Reading a nanobody interface with a Microthrix protein

A tryptophan on a helix is the most distinctive residue of this site on the putative basic proline-rich protein from Microthrix. Charged helical residues accompany it, and a nearby strand offers backbone groups for hydrogen bonding.

The target sequence: MAELNVLAARVDLRVGAAGSLKAKRAALRPLLDRLANRKELSVAEIDHQDSWQLACLGLAVVATTPGRCQELMDSAERMVWSRPEIEVLGFTTWWLETD

The starting binder, a nanobody: DVQLQASGGGSVQAGGSLRLSCVASQNIFGTHGSGWYRQVPGSQRERVALIGRSFIEYAGSVEGRFTISRDNAKNSIYLQMNNLKPEDSAVYYCRAVDGREYWGQGTQVTVSS

Predicted starting complex, target first:
């Protein structure tokens, strides 16, 4: 018996000394590429596309157990925090209802 | 709504040790990134140590000398600072991130040669 487990996150970021949209995108691209390389993880920029310094990412993971979802999200969180040029302003997670 | 109280700073000779504590008014340290930052007047705050749900990271300048830890039952994180050097002198701030960021008021660490 399989249950659908979906763990989502909203991640609010500031890209340090970015002085243009081009500079922000260049700082974000390595992070987005690493996150997107994970087949079990979905990532999208969901707000602040026109801001020079702010970004908001949406993340979602799907797995057969809640423990596996948490492992995948923990790995994503570690990746986000590992980028010194990016300041994490918020990281909120929640389980999506599967009824 | 969440308040952080940092403490444990003081004056110590080079080579000495200090242990910083940060107590939160609510359970906030167990889920997402939190840690210690430091600031010398006139400079930007720098990251010293981070602890998340499943990771710990240190600035290269303190790795091997400092240890961050968490006690969720006490709503606290700690920074054990060993083999202190004069360049470690700064105001140390704890930080936690949930849906938004929270900062403690800071505690002064002064290391004399």
């Amino acid at each position: 018996m399989a249950e659908l487990n979906v763990l989502a996150a909203r991640v609010d970021l500031r890209v340090g000394a970015a002085g243009s949209l081009k500079a922000k995108r260049a700082a974000l691209r390595p992070l987005l590429d690493r996150l997107a390389n994970r087949k079990e993880l979905s990532v999208a920029e969901i707000d602040h596309q026109d801001s020079w310094q702010l970004a908001c990412l949406g993340l979602a993971v799907v797995a057969t157990t809640p423990g596996r979802c948490q492992e995948l999200m923990d790995s994503a969180e570690r990746m986000v925090w590992s980028r010194p040029e990016i300041e994490v302003l918020g990281f909120t997670t929640w389980w999506l209802e599967t009824d | 709504d969440v308040q952080l109280q940092a403490s444990g700073g003081g004056s110590v000779q080079a080579g000495g040790s200090l242990r910083l504590s940060c107590v939160a008014s609510q359970n906030i340290f167990g889920t997402h990134g939190s840690g210690w930052y430091r600031q010398v007047p006139g400079s930007q705050r720098e990251r010293v140590a981070l602890i998340g749900r499943s990771f710990i990271e240190y600035a290269g300048s303190v790795e091997g000398r400092f240890t961050i830890s968490r006690d969720n039952a006490k709503n606290s994180i700690y920074l054990q600072m060993n083999n202190l050097k004069p360049e470690d002198s700064a105001v140390y701030y704890c930080r936690a991130v949930d849906g938004r960021e929270y900062w403690g008021q800071g505690t002064q660490v002064t290391v004399s040669s």

All structures and effects on binding described here come from a structure prediction model, with no laboratory measurement behind them. Numbering runs sequentially along each chain instead of following an antibody scheme.

The first mutant is H32R, in CDR1. The binder's His32 lies against target Phe91 and Thr93 and hydrogen bonds to the Phe91 backbone. By the model, this mutant is less likely to bind than the starting design. Arginine keeps those contacts and adds a salt bridge to target Glu77 and a hydrogen bond to Thr93. The contacts don't explain the loss, though confining a long, flexible side chain may carry a cost.

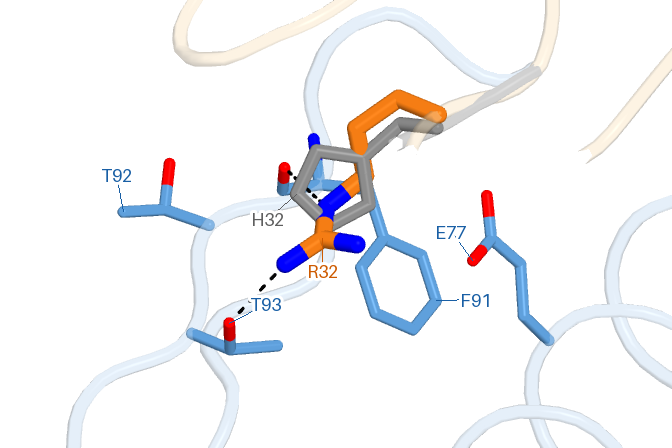
H32R, with the old side chain in gray, the new one in orange, and target Glu77, Phe91, Thr92 and Thr93 in blue. Here and below, any dashes link polar atoms that lie close in one sampled model; some don't hold up in repeat predictions, and the text doesn't count them.

R100E reverses the charge of a CDR3 arginine that only grazes target Leu89 and Gly90. The result is expected to be a weaker binder than the start. Glutamate grazes the same pair, so the cause may be longer-range repulsion from an acidic target.

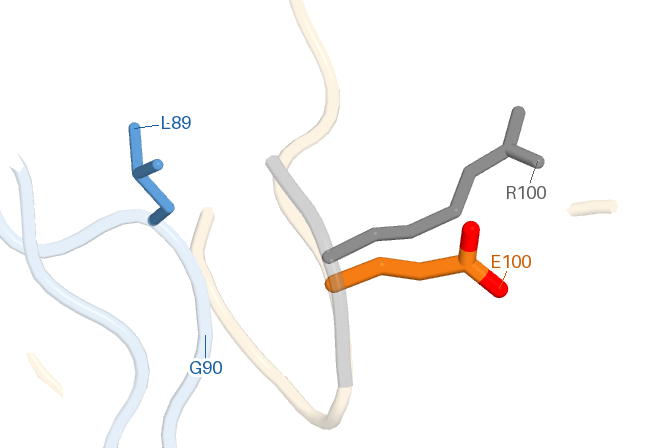
R100E beside target Leu89 and Gly90.

S54D/F55Y alters CDR2, where Ser54 rests on target Asp74 and makes a backbone hydrogen bond with Arg78, while Phe55 covers target Glu77, Arg78 and Trp81. This mutant is far less likely to bind, by the model, and cannot be placed reliably. An aspartate next to Asp74 could repel it, but the tyrosine's share is unknown.

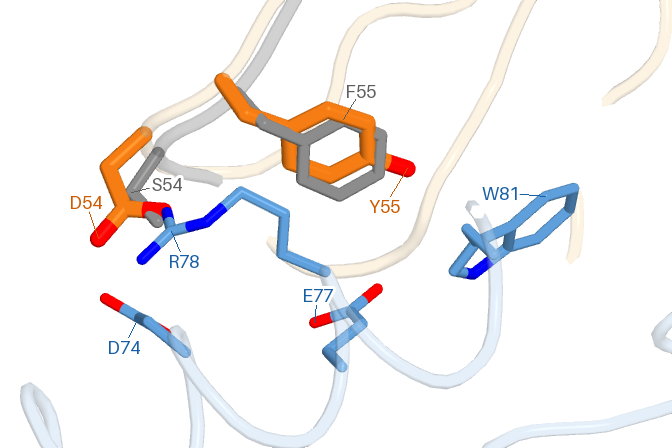
S54D/F55Y laid onto the earlier design's pose, with target Asp74, Glu77, Arg78 and Trp81.

E57D/V97G shortens two binder side chains. Glu57 in CDR2 brushes target Arg78, Trp81 and Ser82, and Val97 in CDR3 sits against target Trp81 and Gly90. A much weaker binder than the start is expected, and no dependable complex emerges. Removing valine's hydrophobic contact with the tryptophan is a plausible cause, although this pair cannot establish that.

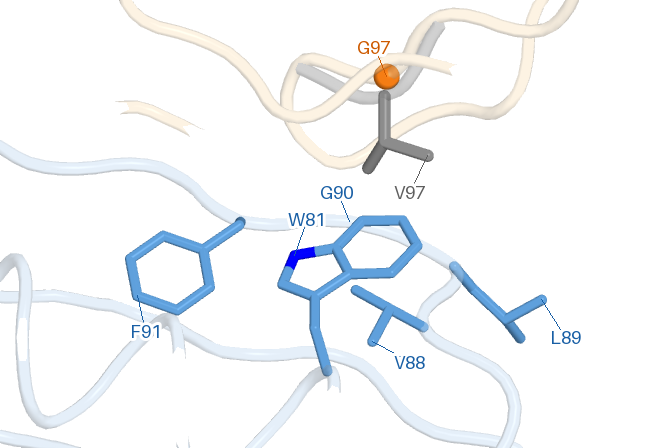
V97G laid onto the earlier design's pose, with target Trp81 and Val88 through Phe91.

S54Q/V97Y enlarges the binder's serine by target Asp74 and its valine by target Trp81 and Gly90. The model makes binding far less likely and finds no convincing arrangement. Either larger side chain might crowd the interface.

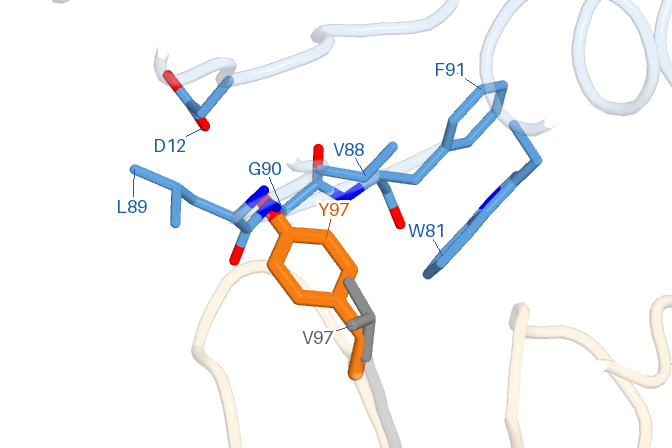
V97Y laid onto the earlier design's pose, among target residues including Trp81, Gly90 and Phe91.

R100H puts histidine at the CDR3 position skimming target Leu89 and Gly90. It is expected to be a weaker binder than the start. Histidine retains only a faint touch on Leu89. Both replacements tried here give up arginine's positive charge, which suggests that the charge helps from a distance.

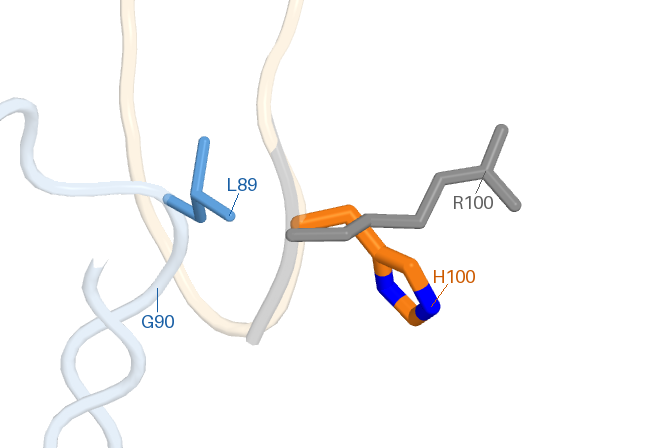
R100H near target Leu89 and Gly90.

G99M adds a side chain to a CDR3 glycine loosely bordering target Asp12 and Leu89 through Thr92. This mutant is more likely to bind, by the model, and becomes the best design so far. Methionine itself stays in marginal contact. Elsewhere, binder Ser54 trades packing for a hydrogen bond to target Asp74, binder Glu57 gains a salt bridge to target Arg78, and binder Phe55 loses its packing against target Trp81. The benefit may therefore be indirect, through loop shape or how the nanobody sits.

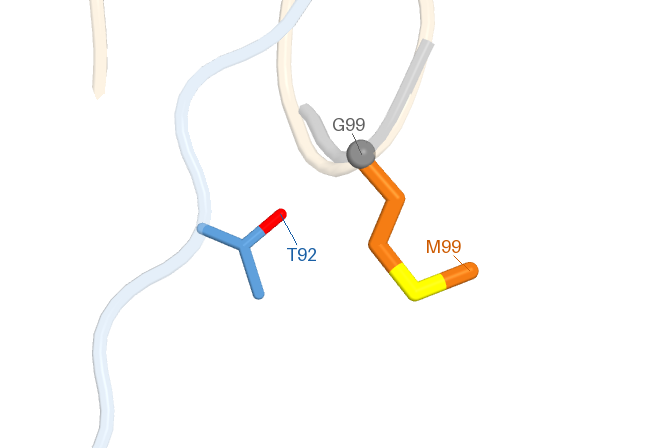
G99M with target Thr92.

With G99M carried forward, L50V/D98R changes a CDR2 leucine touching target Trp81 and a CDR3 aspartate paired backbone to backbone with target Phe91. By the model, it is about as likely to bind as the best design so far, and it is not kept. Both contacts survive. Binder Arg47 and Phe55 gain packing against Trp81, and Arg47 bonds to the target's Ile86 backbone, but binder His32 loses its bond to Phe91. These shifts may cancel.

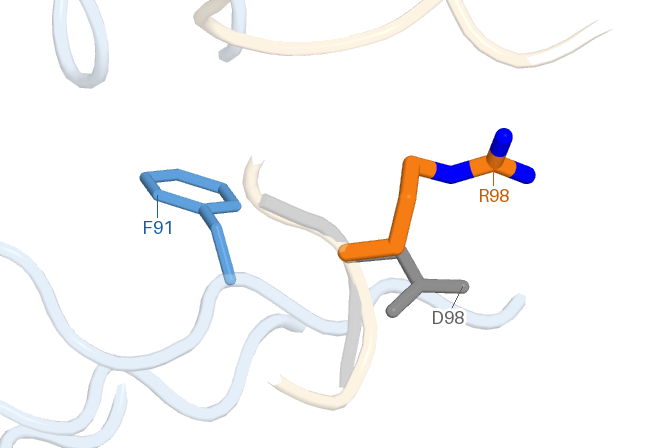
D98R next to target Phe91.

G33M replaces a CDR1 glycine whose backbone hydrogen bonds to target Glu77. Compared with the G99M design, a far weaker binder is expected. The mutant has no trustworthy placement, perhaps because so close an approach to the helix leaves little room for a side chain.

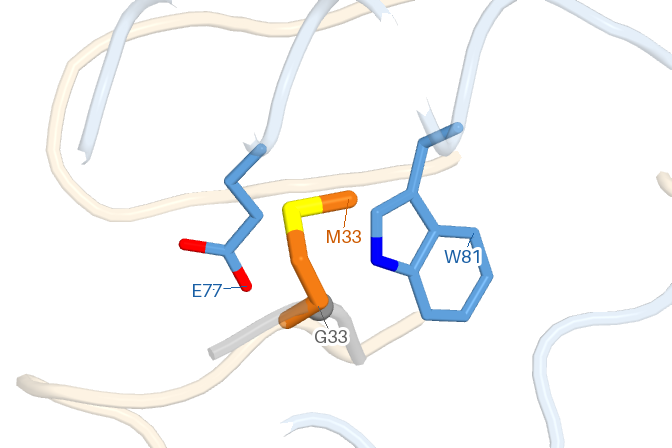
G33M with target Glu77 and Trp81.

In R53Y/D98K, the CDR2 arginine being replaced lies along target Gln70 and Asp74 and forms a salt bridge with the latter, while binder Asp98 pairs with the target's Phe91 backbone. Binding is much less likely, by the model, and the docking is uncertain. Losing the salt bridge is a reasonable suspect, but the lysine may contribute.

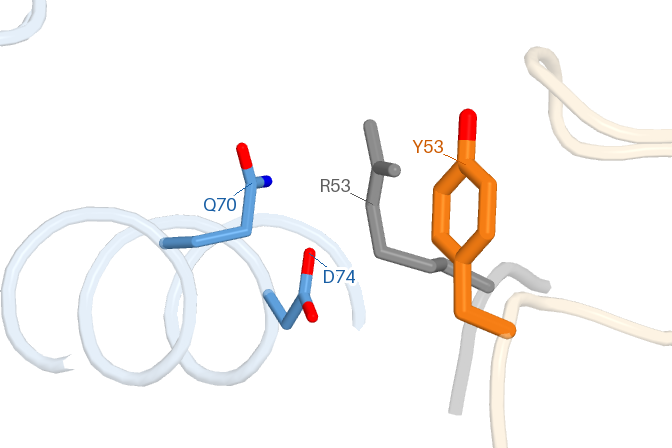
R53Y laid onto the earlier design's pose, with target Gln70 and Asp74.

E57D alone shortens the binder glutamate that now forms a salt bridge with target Arg78. The mutant is expected to bind about as well as the G99M design, which stays in place. Aspartate holds no steady contact, while binder Phe55 regains target Trp81. The bridge thus seems dispensable, pointing to V97G as the likelier problem in E57D/V97G, although that mutant lacks G99M.

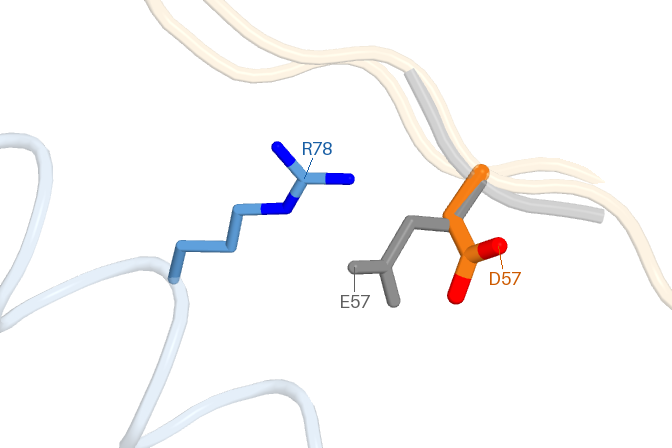
E57D and target Arg78.

G33S tries a small side chain at the binder glycine bonded to target Glu77. It is far less likely to bind, by the model, with no well-defined complex. Since serine fares as methionine does, the position may need glycine's minimal size or its unusual backbone freedom.

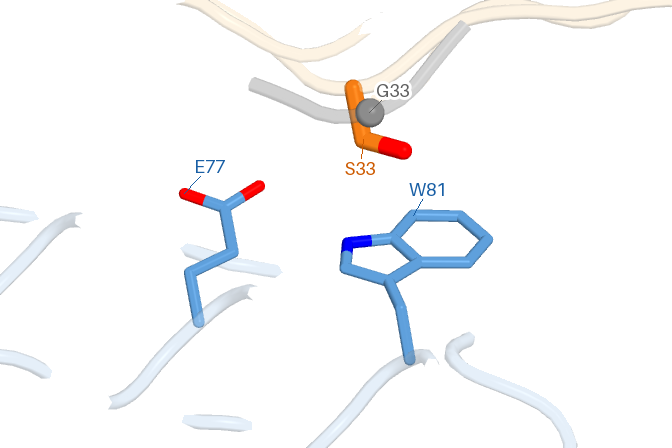
G33S laid onto the earlier design's pose, with target Glu77 and Trp81.

T31V/D98M makes two binder positions hydrophobic: Thr31 in CDR1, which just reaches target Glu77, and Asp98, the backbone partner of target Phe91. The expected result is a much weaker binder than the G99M design. Both contacts persist and binder Phe55 regains target Trp81, so the contacts offer no explanation. Polar groups may matter for these loops' shape or solvation.

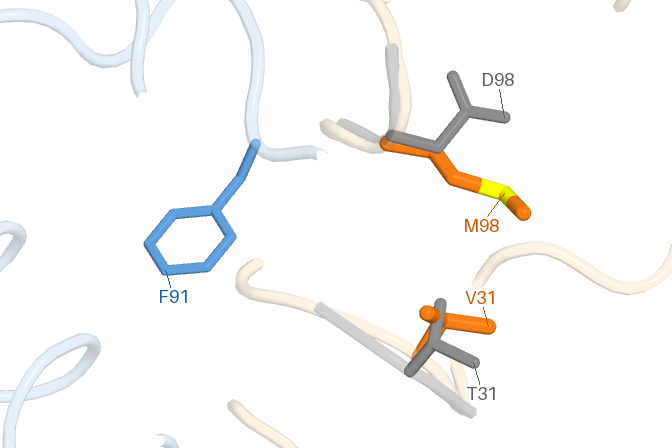
T31V/D98M with target Phe91.

H32F/R100S replaces binder His32, which in the best design so far packs and hydrogen bonds with target Glu77 and Phe91, and binder Arg100, at the fringe of target Leu89 and Gly90. The model finds this mutant far less likely to bind and cannot settle its position. Phenylalanine has no side-chain hydrogen bonding and serine has no positive charge, and either loss could matter.

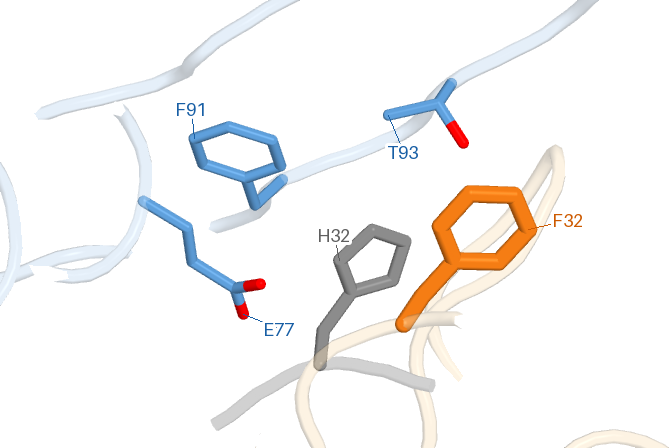
H32F among target Glu77, Phe91 and Thr93.

L50I/D98N changes the branching of the binder's leucine on target Trp81 and neutralizes its aspartate opposite target Phe91. This is expected to be a stronger binder, and both replacements join G99M in the best design so far. Each position keeps its contact. Binder Arg47 and Phe55 now press against Trp81, and Arg47 bonds to the target's Ile86 backbone. These gains match those of L50V/D98R without costing binder His32 its bond, which may explain the difference. Neither replacement can be credited alone.

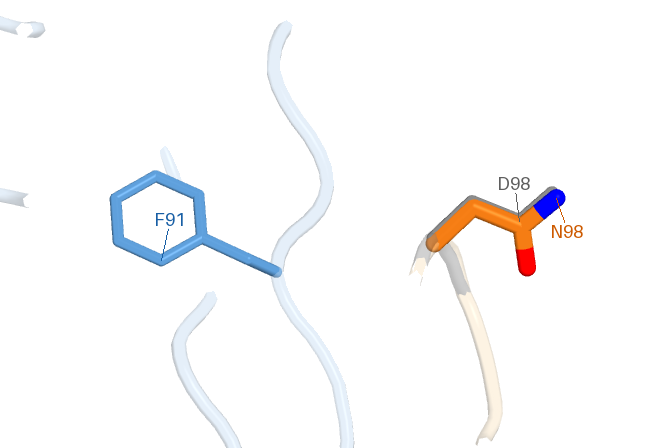
D98N beside target Phe91.

On that background, I50M/E101Y replaces the binder's isoleucine on target Trp81 and a CDR3 glutamate that pairs with the target's Leu89 backbone, close to the like charge of target Glu87. By the model, binding becomes far less likely. Methionine still meets Trp81, while tyrosine keeps the backbone bond, removes the charge conflict and adds packing against Leu89. Nothing in those contacts accounts for the drop.

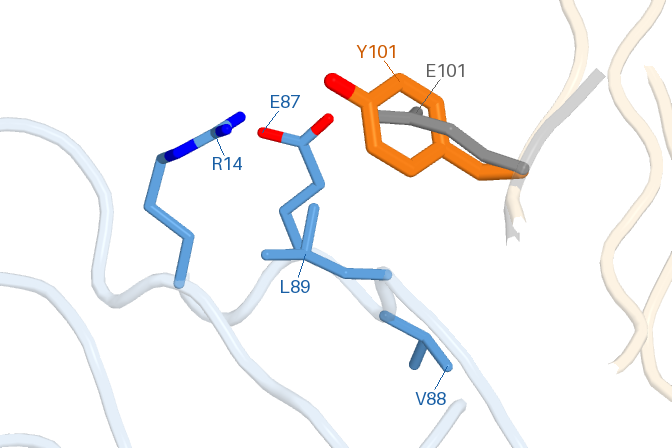
E101Y with target Arg14, Glu87, Val88 and Leu89.

V97Y, this time alone, enlarges the binder valine resting on target Trp81 and Gly90. It is expected to be a far weaker binder than the best design so far, and its placement is unreliable. Together with the glycine-containing pair, this suggests a space suited to a compact hydrophobic side chain.

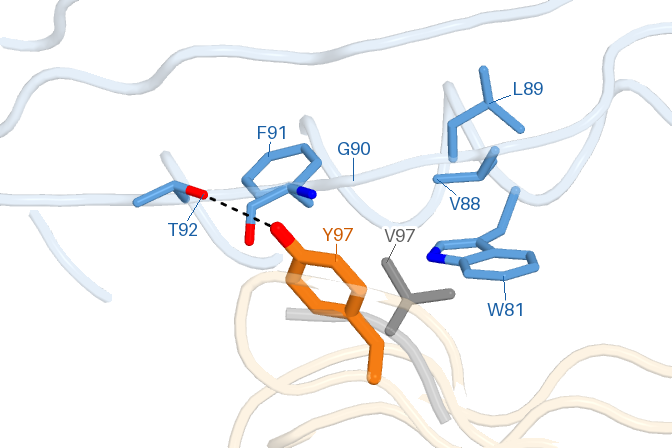
V97Y with target Trp81 and Val88 through Thr92.

G33P/I50L puts proline at the binder glycine bonded to target Glu77 and returns the isoleucine on target Trp81 to leucine. This mutant is much less likely to bind, by the model. Both new residues touch Trp81, and proline lies against Glu77 but lacks the backbone NH to donate a hydrogen bond. Binder Arg47 loses its packing on Trp81 and its bond to target Ile86, and binder Ser54 loses its bond to target Asp74. The other Gly33 mutants make proline the main suspect, though the leucine may add to the loss.

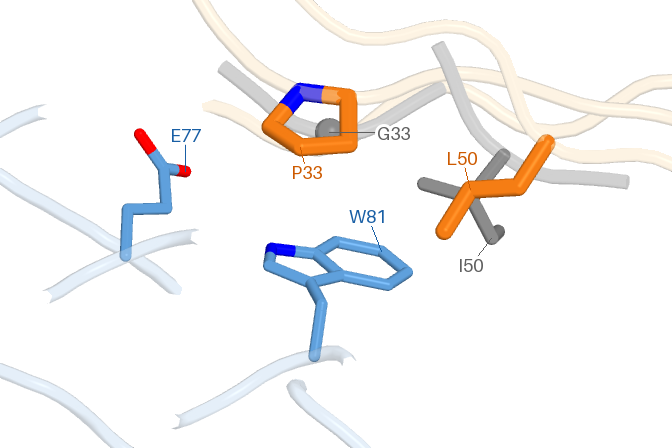
G33P/I50L with target Glu77 and Trp81.

The best design overall is L50I/D98N/G99M. It is expected to be a stronger binder than the start, with moderate confidence in the predicted interface.

Its sequence: DVQLQASGGGSVQAGGSLRLSCVASQNIFGTHGSGWYRQVPGSQRERVAIIGRSFIEYAGSVEGRFTISRDNAKNSIYLQMNNLKPEDSAVYYCRAVNMREYWGQGTQVTVSS

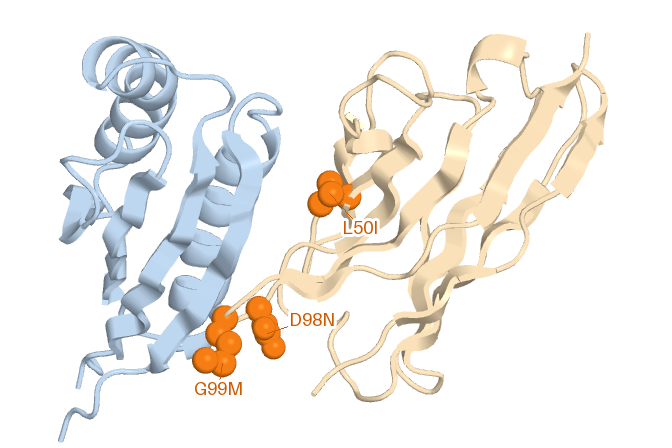
The final complex, with the target in pale blue, the binder in pale orange and the L50I/D98N/G99M side chains as orange spheres.

For this target, the predictions favor surrounding its Trp81 with a compact valine at binder position 97, a branched aliphatic residue at 50, Phe55 and framework Arg47. Along the helix, they favor glycine at binder position 33 against target Glu77, with binder Arg53 and Ser54 facing target Asp74. Along the strand, binder Asn98 and Glu101 pair with the backbones of target Phe91 and Leu89, binder Arg95 forms a salt bridge with target Glu87, and binder His32 links strand and helix. Met99 and Arg100 in the binder are preferred despite little direct contact.

The predictions argue against adding a side chain at binder position 33, greatly resizing 97, replacing His32 or giving up the positive charge at 100. They also give no reason to choose a replacement merely because it adds contacts.